# A helical minibinder against a Sporolactobacillus STAS domain-containing protein

The binder covers a mostly helical surface of a STAS domain-containing protein from Sporolactobacillus, where a hydrophobic patch lies between a short loop and a charged, largely basic rim. The 91-residue minibinder meets this surface with its first two helices and the loop joining them.

Target sequence: MGKYSVSTSGNDINVVCEGVFTMEDAAGYVEEFKIAAAKVNPATAHLMLDGSGLRVSSQEMVGMLTNIITMYKEMGFNDITMNLGKSAVLNMQIKRLAKEAGLTQFKLI

Starting binder: SEEERERIREAIRILRFMRQTLREFARFIPDDPDPEQDLRDLKELRESAREILLEALAIGPSEEAIRAYFQLKRETEYYIRVAERKIAALQ

Co-folded model of the target and the binder:
Amino acid sequence: MGKYSVSTSGNDINVVCEGVFTMEDAAGYVEEFKIAAAKVNPATAHLMLDGSGLRVSSQEMVGMLTNIITMYKEMGFNDITMNLGKSAVLNMQIKRLAKEAGLTQFKLI
Amino acid sequence: SEEERERIREAIRILRFMRQTLREFARFIPDDPDPEQDLRDLKELRESAREILLEALAIGPSEEAIRAYFQLKRETEYYIRVAERKIAALQ
């Protein structure tokens, strides 16, 4: 099961994600993220995502990651930092997706 | 047991998914400005694949798991060499 939390601090958004997301989990995350995004200026906000507890188990999760990265770009976020732990699969997938989306200030730590 | 066979099948699925992930990522390796990060990720993929195979073989023998691992390992090691050459060229 996927778990997520989204919070704001000033103009910054902090996201924690863990587990294996279903489509329902991803949809719930999108709803919460939109609420938080309304409280900041995306062009200057820092988005930090701690996904060190995420597990990628299917091509469906890659599709969910694609949609979420696209959403960030379309909302105007560009200063994005992610911690995905030691998962080579997650690191490779997110680096590819960020490049395809044109996120110039994306950082993987 | 059926549970044990399913665990081995899951390991095979993960190894195949890792190979597909590598193939998709490999498109970007030639022009990636950070080959040191690429090398770290490739080495971690190799170690993760080895751990998955060993866990599956501890449950029971599987020629399919061995083949999936070997296919992934060969391709991963190829791109490790590519990343190493790029790093050497920067020095």

Every structure and outcome here is computed, with no laboratory measurement behind it. Each trial mutates the current lead, initially the starting binder, and is compared with it. Mutations are always in the binder, and three-letter residue names denote the target unless assigned to the binder.

## The charged rim and hydrophobic patch

Trial 1 changes glutamate 24 to aspartate, arginine 27 to leucine and aspartate 38 to arginine. The original residues form salt bridges with target Arg96, Glu100 and Lys95, respectively. Introducing these mutations brings a large decline in predicted binding. The binder can no longer be placed reliably, although repulsion between the new arginine and Lys95 is a plausible contributor.

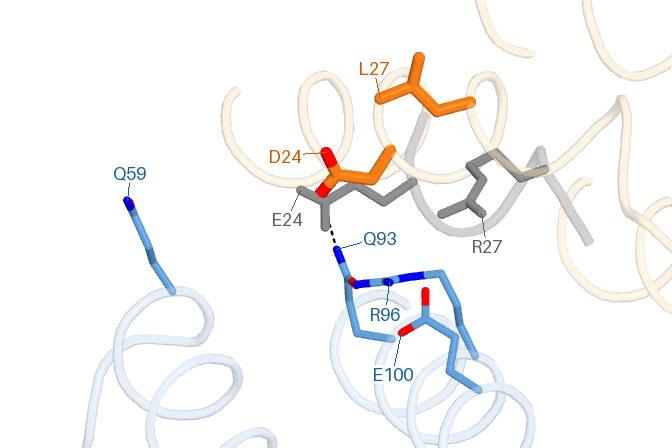
Glutamate 24 to aspartate and arginine 27 to leucine, with old side chains gray, new ones orange, and target Gln59, Gln93, Arg96 and Glu100 blue. Only one of the repeated predictions is pictured each time, with dashes for its possible hydrogen bonds; some don't hold up in repeat predictions, and the text doesn't count them.

Trial 2 changes phenylalanine 25 to isoleucine, phenylalanine 28 to asparagine and leucine 42 to glutamine. The first ring lies against Met92 and Lys95, the second against Arg96, Lys99 and Glu100, and the leucine against Met92. Against the target, this variant is predicted to perform far worse than the current lead. Isoleucine contacts Met92 and Arg96, but both amides only graze the surface, suggesting a loss of hydrophobic burial.

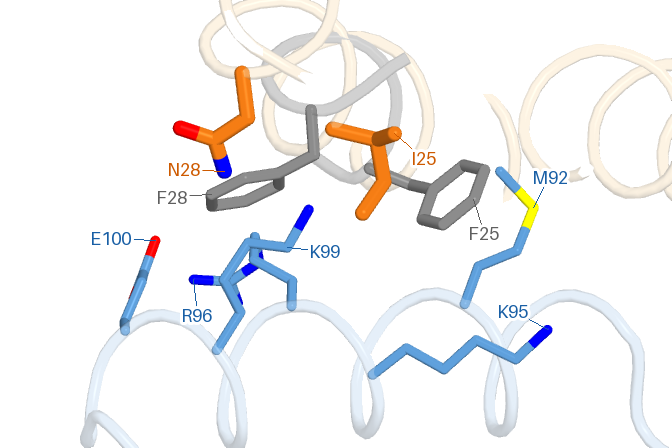
Phenylalanine 25 to isoleucine and phenylalanine 28 to asparagine, with target Met92, Arg96 and Glu100.

Trial 3 changes phenylalanine 28 to leucine, aspartate 41 to leucine and leucine 42 to alanine. The ring covers the rim, the aspartate bonds to Asn91 and Lys95, and the original leucine meets Met92. Versus the current lead, the variant is predicted to be much the stronger binder, and all three mutations are carried forward. Binder Leu28 rests on Lys95, Arg96 and Lys99, and binder Leu41 on Asn91 and Met92, while the alanine scarcely reaches Met92. Nonpolar packing may outweigh the lost polar bonds, but no single mutation can be credited.

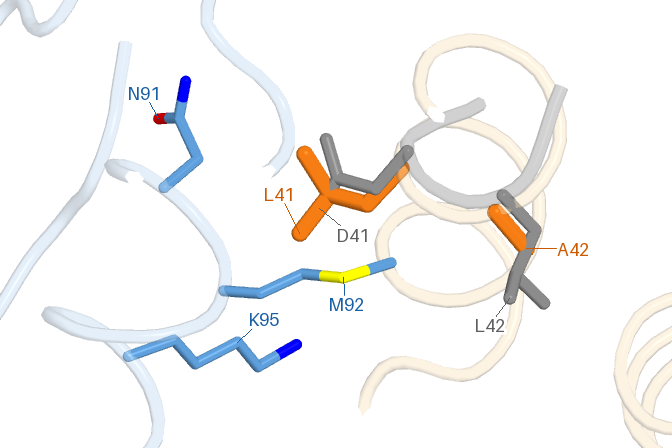
Aspartate 41 to leucine and leucine 42 to alanine, with target Asn91, Met92 and Lys95.

Trial 4 changes methionine 18 to phenylalanine, glutamate 24 to aspartate, phenylalanine 25 to methionine and alanine 42 to tryptophan. The first two original residues meet Val89 and Arg96, and the others flank Met92. With these on the binder, modelled binding is sharply down. The shorter aspartate loses the Arg96 salt bridge and the new methionine misses Lys95, either of which could be costly.

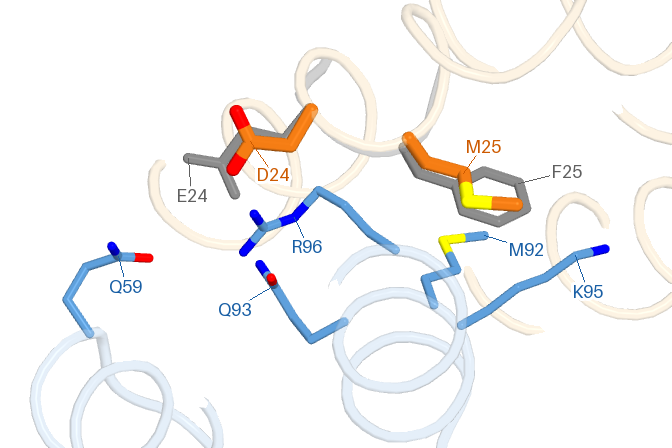
Phenylalanine 25 to methionine and glutamate 24 to aspartate, with target Met92, Lys95 and Arg96.

Trial 5 changes glutamate 24 to glutamine, aspartate 31 to glutamate, glutamate 44 to asparagine and arginine 74 to alanine. Only the first has a firm target contact, its salt bridge and packing with Arg96. Evaluated together, the mutations help predicted binding, and this variant becomes the current lead. The glutamine stays against Arg96 and hydrogen-bonds to Gln93, while binder Gln20 gains a hydrogen bond to target Gln59. These neutral bonds may account for the gain, although the four mutations are not separated.

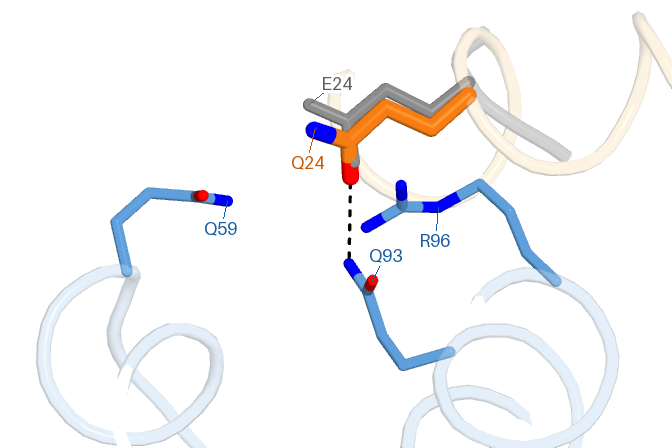
Glutamate 24 to glutamine, with target Gln59, Gln93 and Arg96.

## The loop beside target Gln59

Trial 6 changes arginine 13 to aspartate, glutamine 20 to arginine, aspartate 38 to glutamate and leucine 41 to isoleucine. The first has no stable partner, while the others engage Gln59, Lys95, and Asn91 with Met92, respectively. Introducing the set gives a steep fall in computed binding. Isoleucine preserves the packing and adds Ala88, so the lost Gln59 hydrogen bond and Lys95 salt bridge are likelier causes.

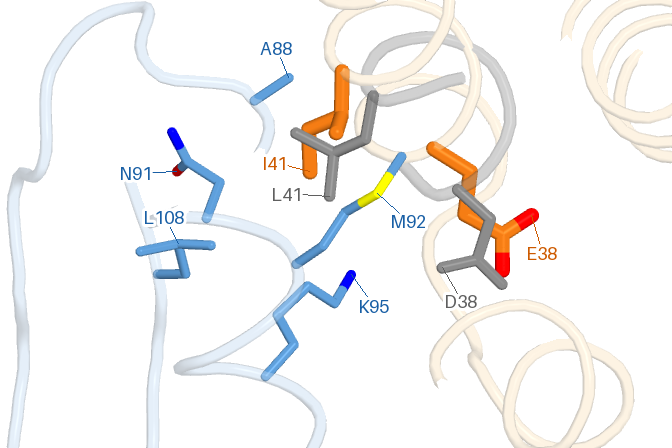
Leucine 41 to isoleucine and aspartate 38 to glutamate, with target Ala88, Asn91, Met92 and Lys95.

Trial 7 changes phenylalanine 17 to asparagine, phenylalanine 25 to leucine and leucine 41 to phenylalanine. Binder Phe17 nestles among target Val56, Ser57, Ser58, Gln59, Val62 and Val89, and the other two share Met92. Against the target, the variant is expected to perform far worse than the current lead. No dependable complex emerges, perhaps partly because a small amide cannot fill the space of a ring.

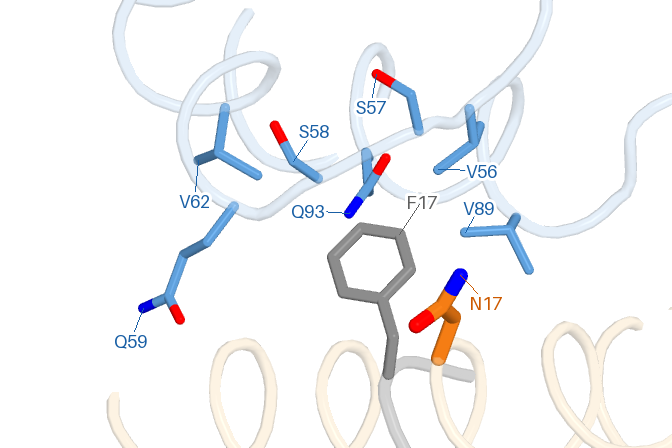
Phenylalanine 17 to asparagine, with target Val56 through Gln59, Val62 and Val89.

Trial 8 changes phenylalanine 17 to tyrosine, leucine 28 to aspartate, glutamine 37 to isoleucine and asparagine 44 to phenylalanine. The originals respectively contact the loop, cover the rim, hydrogen-bond to Lys95, and brush Lys86 and Ala88. Versus the current lead, this is predicted to be a much weaker binder. Aspartate pairs with Lys99 but leaves Lys95 and Arg96, and tyrosine retains only Gln59 and Val89. Its hydroxyl may fit poorly beside the loop.

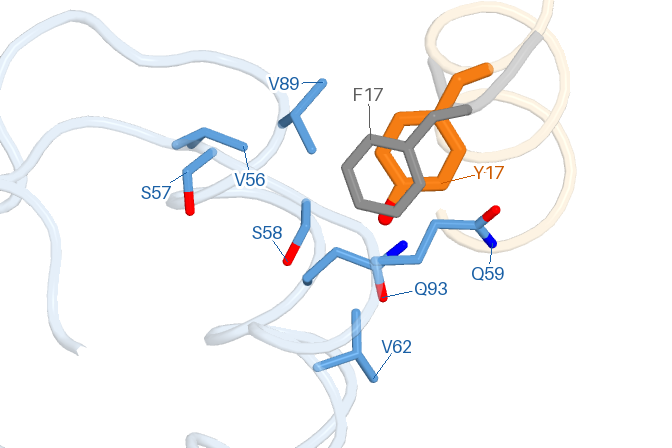
Phenylalanine 17 to tyrosine, with target Val56 through Gln59 and Val89.

Trial 9 changes arginine 13 to tyrosine, threonine 21 to valine and leucine 28 to glutamate. The arginine is unengaged, the leucine covers the rim, and the threonine touches Val89 and Met92 while hydrogen-bonding to Gln93. With these on the binder, predicted binding is far down. Valine keeps the packing but lacks the bonding hydroxyl, and glutamate approaches the like-charged Glu100. These costs probably exceed the value of tyrosine's new bond to the Gln59 backbone.

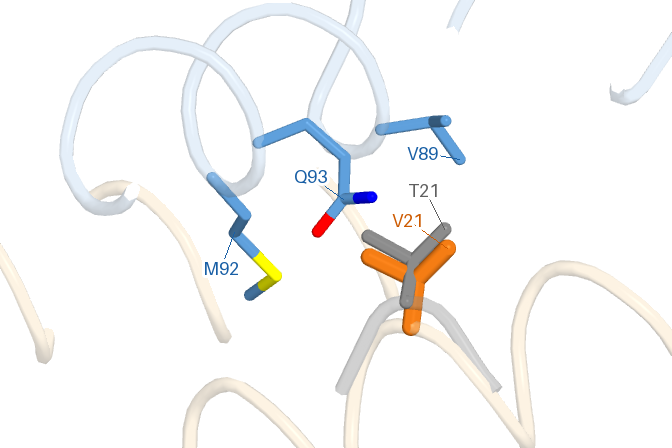
Threonine 21 to valine, with target Val89, Met92 and Gln93.

Trial 10 changes arginine 13 to tryptophan, leucine 22 to glutamate and aspartate 32 to serine. The arginine lacks a partner, the leucine skims Met92 and the aspartate pairs with Lys95. On evaluation, the combination badly hurts modelled binding. Tryptophan covers Val56 through Gln59, apparently displacing binder Phe17 from target Ser57 and Ser58. The lost salt bridge and a new charge beside Met92 may also matter.

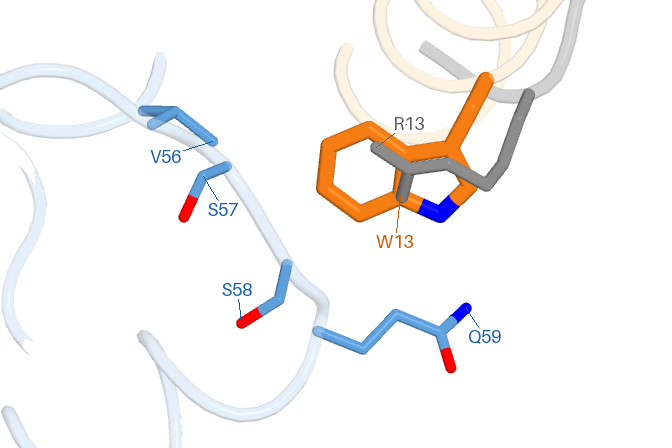
Arginine 13 to tryptophan, with target Val56, Ser57, Ser58 and Gln59.

## Target Met92, Lys95 and their surroundings

Trial 11 changes phenylalanine 25 to tyrosine, asparagine 44 to histidine and leucine 45 to phenylalanine. The original ring spans Met92 and Lys95, the asparagine grazes Lys86 and Ala88, and the leucine meets Ala88 and Met92. Introducing these mutations lowers predicted binding. Yet tyrosine hydrogen-bonds to Lys95, histidine bonds to the Lys86 backbone and phenylalanine adds Val89. Binder Gln20 loses its bond to target Gln59, but the contacts do not clearly explain the decline.

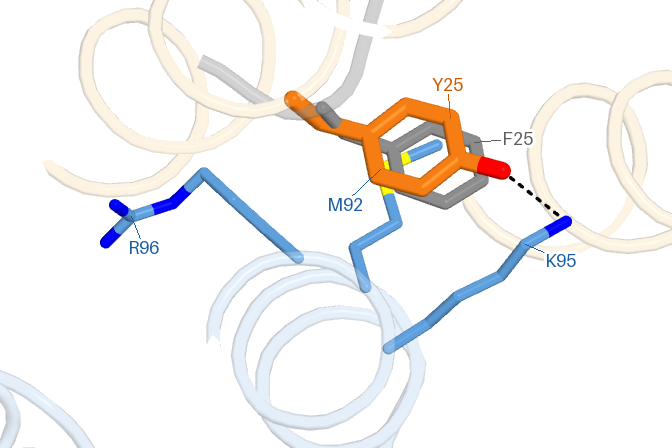
Phenylalanine 25 to tyrosine, with target Met92, Lys95 and Arg96.

Trial 12 changes phenylalanine 17 to arginine, leucine 22 to tryptophan and glutamine 24 to tyrosine. The originals respectively contact the loop, skim Met92, and engage Gln93 and Arg96. Against the target, the variant performs far worse than the current lead in the prediction. Tryptophan settles on Met92, but arginine finds no lasting partner and both hydrogen bonds to Gln93 disappear, which probably loosens the binder's first helix.

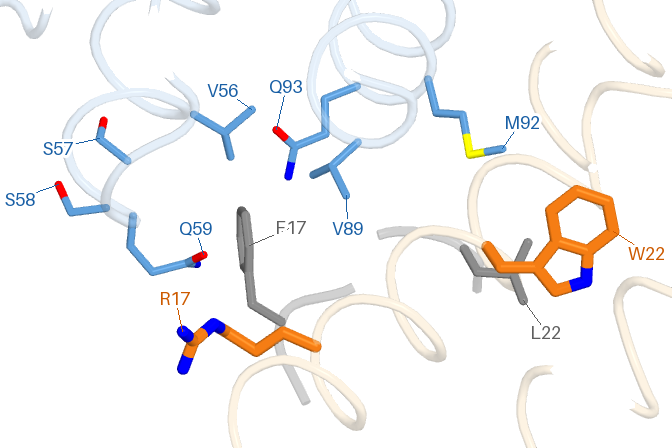
Phenylalanine 17 to arginine and leucine 22 to tryptophan, with target Gln59, Val89, Met92 and Gln93.

Trial 13 changes glutamine 20 to arginine, glutamine 24 to glutamate, leucine 28 to phenylalanine and asparagine 44 to threonine. The glutamines bond to Gln59 and Gln93, the leucine covers the rim, and the asparagine is peripheral. Versus the current lead, the variant is expected to bind much more weakly. The Arg96 salt bridge returns, but arginine hardly reaches Gln59 and phenylalanine trades Lys95 and Lys99 for Glu100. The bridge seemingly cannot offset those losses.

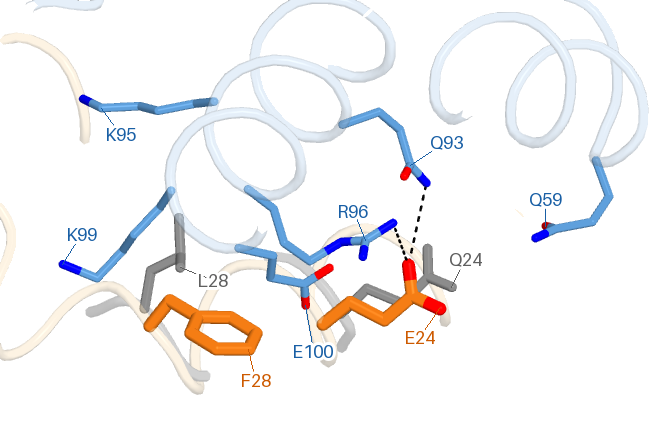
Leucine 28 to phenylalanine and glutamine 24 to glutamate, with target Gln93, Lys95, Arg96, Lys99 and Glu100.

Trial 14 changes phenylalanine 25 to leucine, aspartate 32 to alanine and aspartate 34 to asparagine. All three adjoin Lys95, through packing, a salt bridge and a glancing contact, respectively. With these on the binder, computed binding is steeply down. The binder's placement becomes uncertain, though removing two negative charges near a lysine plausibly reduces attraction.

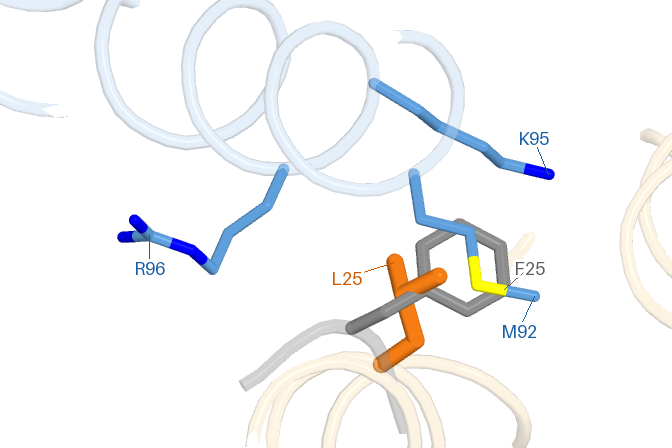
Phenylalanine 25 to leucine, with target Met92, Lys95 and Arg96.

Trial 15 changes leucine 22 to methionine, phenylalanine 25 to alanine, aspartate 34 to serine and aspartate 38 to glutamate. The first two adjoin Met92 and the acids adjoin Lys95, the last through a salt bridge. Evaluated together, they greatly hurt predicted binding. Methionine contacts Met92, but alanine scarcely reaches it and glutamate fails to keep the bridge, suggesting that both bulk and the acid's length matter here.

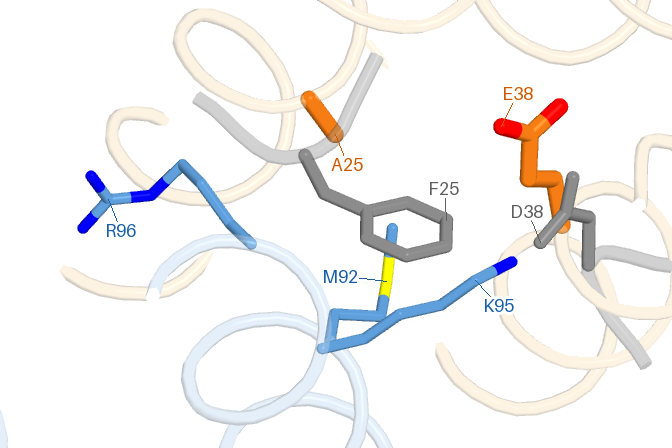
Phenylalanine 25 to alanine and aspartate 38 to glutamate, with target Met92, Lys95 and Arg96.

Trial 16 changes glutamine 24 to tryptophan, phenylalanine 25 to arginine, aspartate 34 to serine and leucine 41 to valine. The originals line the target helix from Asn91 to Arg96. Introducing the four gives a decline in modelled binding. The binder moves to another surface, where tryptophan lies against Lys3, Tyr4, Ser5, Val16 and Glu18, and arginine pairs with Glu18 and Asp50. A positive charge may be ill suited to the original site beside Lys95.

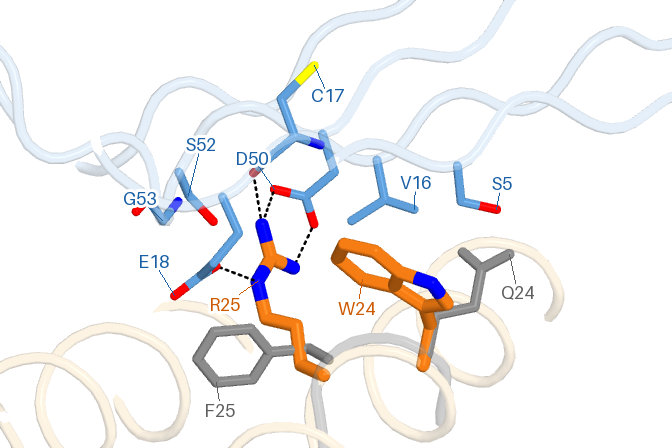
Phenylalanine 25 to arginine and glutamine 24 to tryptophan, with the old binder overlaid on the new pose near target Ser5, Val16, Glu18 and Asp50.

Trial 17 changes phenylalanine 25 to aspartate, aspartate 38 to glutamate and leucine 45 to tryptophan. The two original hydrophobic residues share Met92, and the acid pairs with Lys95. Against the target, the variant is predicted to perform far worse than the current lead. No trustworthy arrangement is found, so a charge against Met92 and crowding by tryptophan remain only possible explanations.

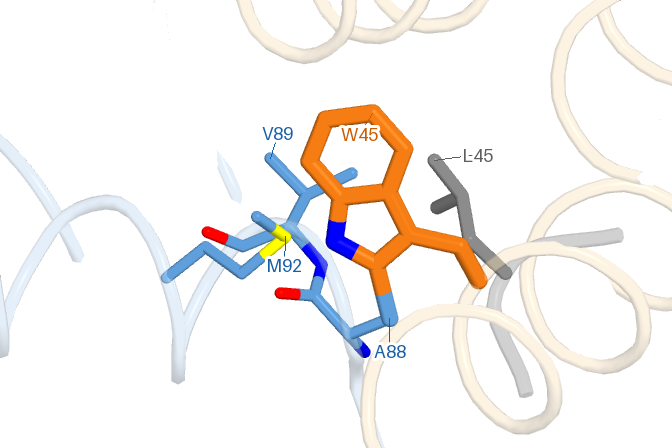
Leucine 45 to tryptophan, with target Ala88, Val89 and Met92.

Trial 18 changes phenylalanine 17 to serine, phenylalanine 25 to tryptophan and aspartate 34 to methionine. One ring sits by the loop, the other spans Met92 and Lys95, and the aspartate brushes Lys95. Versus the current lead, this is predicted to be much the weaker binder. Serine makes no stable contact, tryptophan keeps only Met92, and binder Gln20 leaves target Gln59. Vacating the site beside the loop probably contributes.

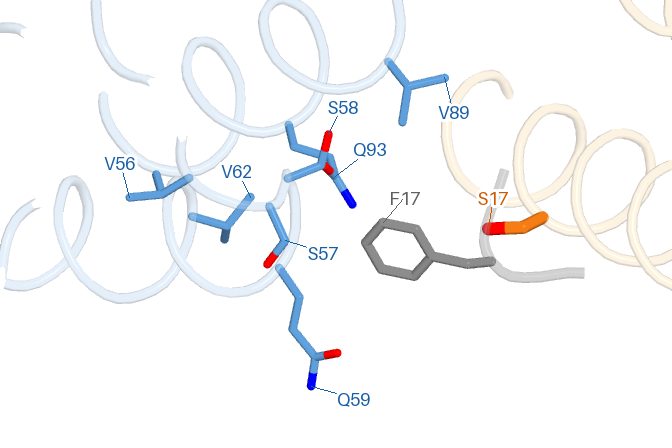
Phenylalanine 17 to serine, with target Val56 through Gln59, Val62 and Val89.

## The whole interface

The best design is that of trial 5, which also carries the mutations of trial 3. Its interface is modelled confidently, and its predicted binding is far better than that of the starting binder.

Final binder: SEEERERIREAIRILRFMRQTLRQFARLIPEDPDPEQDLRLAKNLRESAREILLEALAIGPSEEAIRAYFQLKAETEYYIRVAERKIAALQ

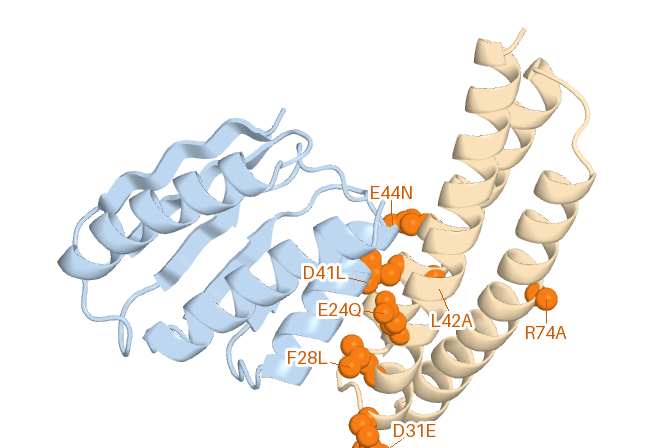
The final complex, with the target pale blue, the binder pale orange and side chains that differ from the start as orange spheres.

Because mutations come in groups, preferences at single positions are inferences. The predictions favor a hydrophobic centre, with binder Phe17 between the target loop and Val89, and binder Phe25 across target Met92 and Lys95. Every variant replacing either ring fares worse, even with another aromatic residue. Leucines at binder positions 41 and 45 complete the cover over Met92, and another at position 28 lies along the basic rim.

Around this centre, the predictions favor neutral hydrogen-bonding side chains, namely binder Gln20 for target Gln59, and binder Thr21 and Gln24 for target Gln93. Target Lys95 is best met by binder Asp32, Gln37 and Asp38, and no variant with glutamate at position 38 shows that salt bridge. The predictions disfavor small or charged replacements for the two rings, acids at binder position 28, and added bulk that gains peripheral contacts while disturbing those at the target loop and Gln59.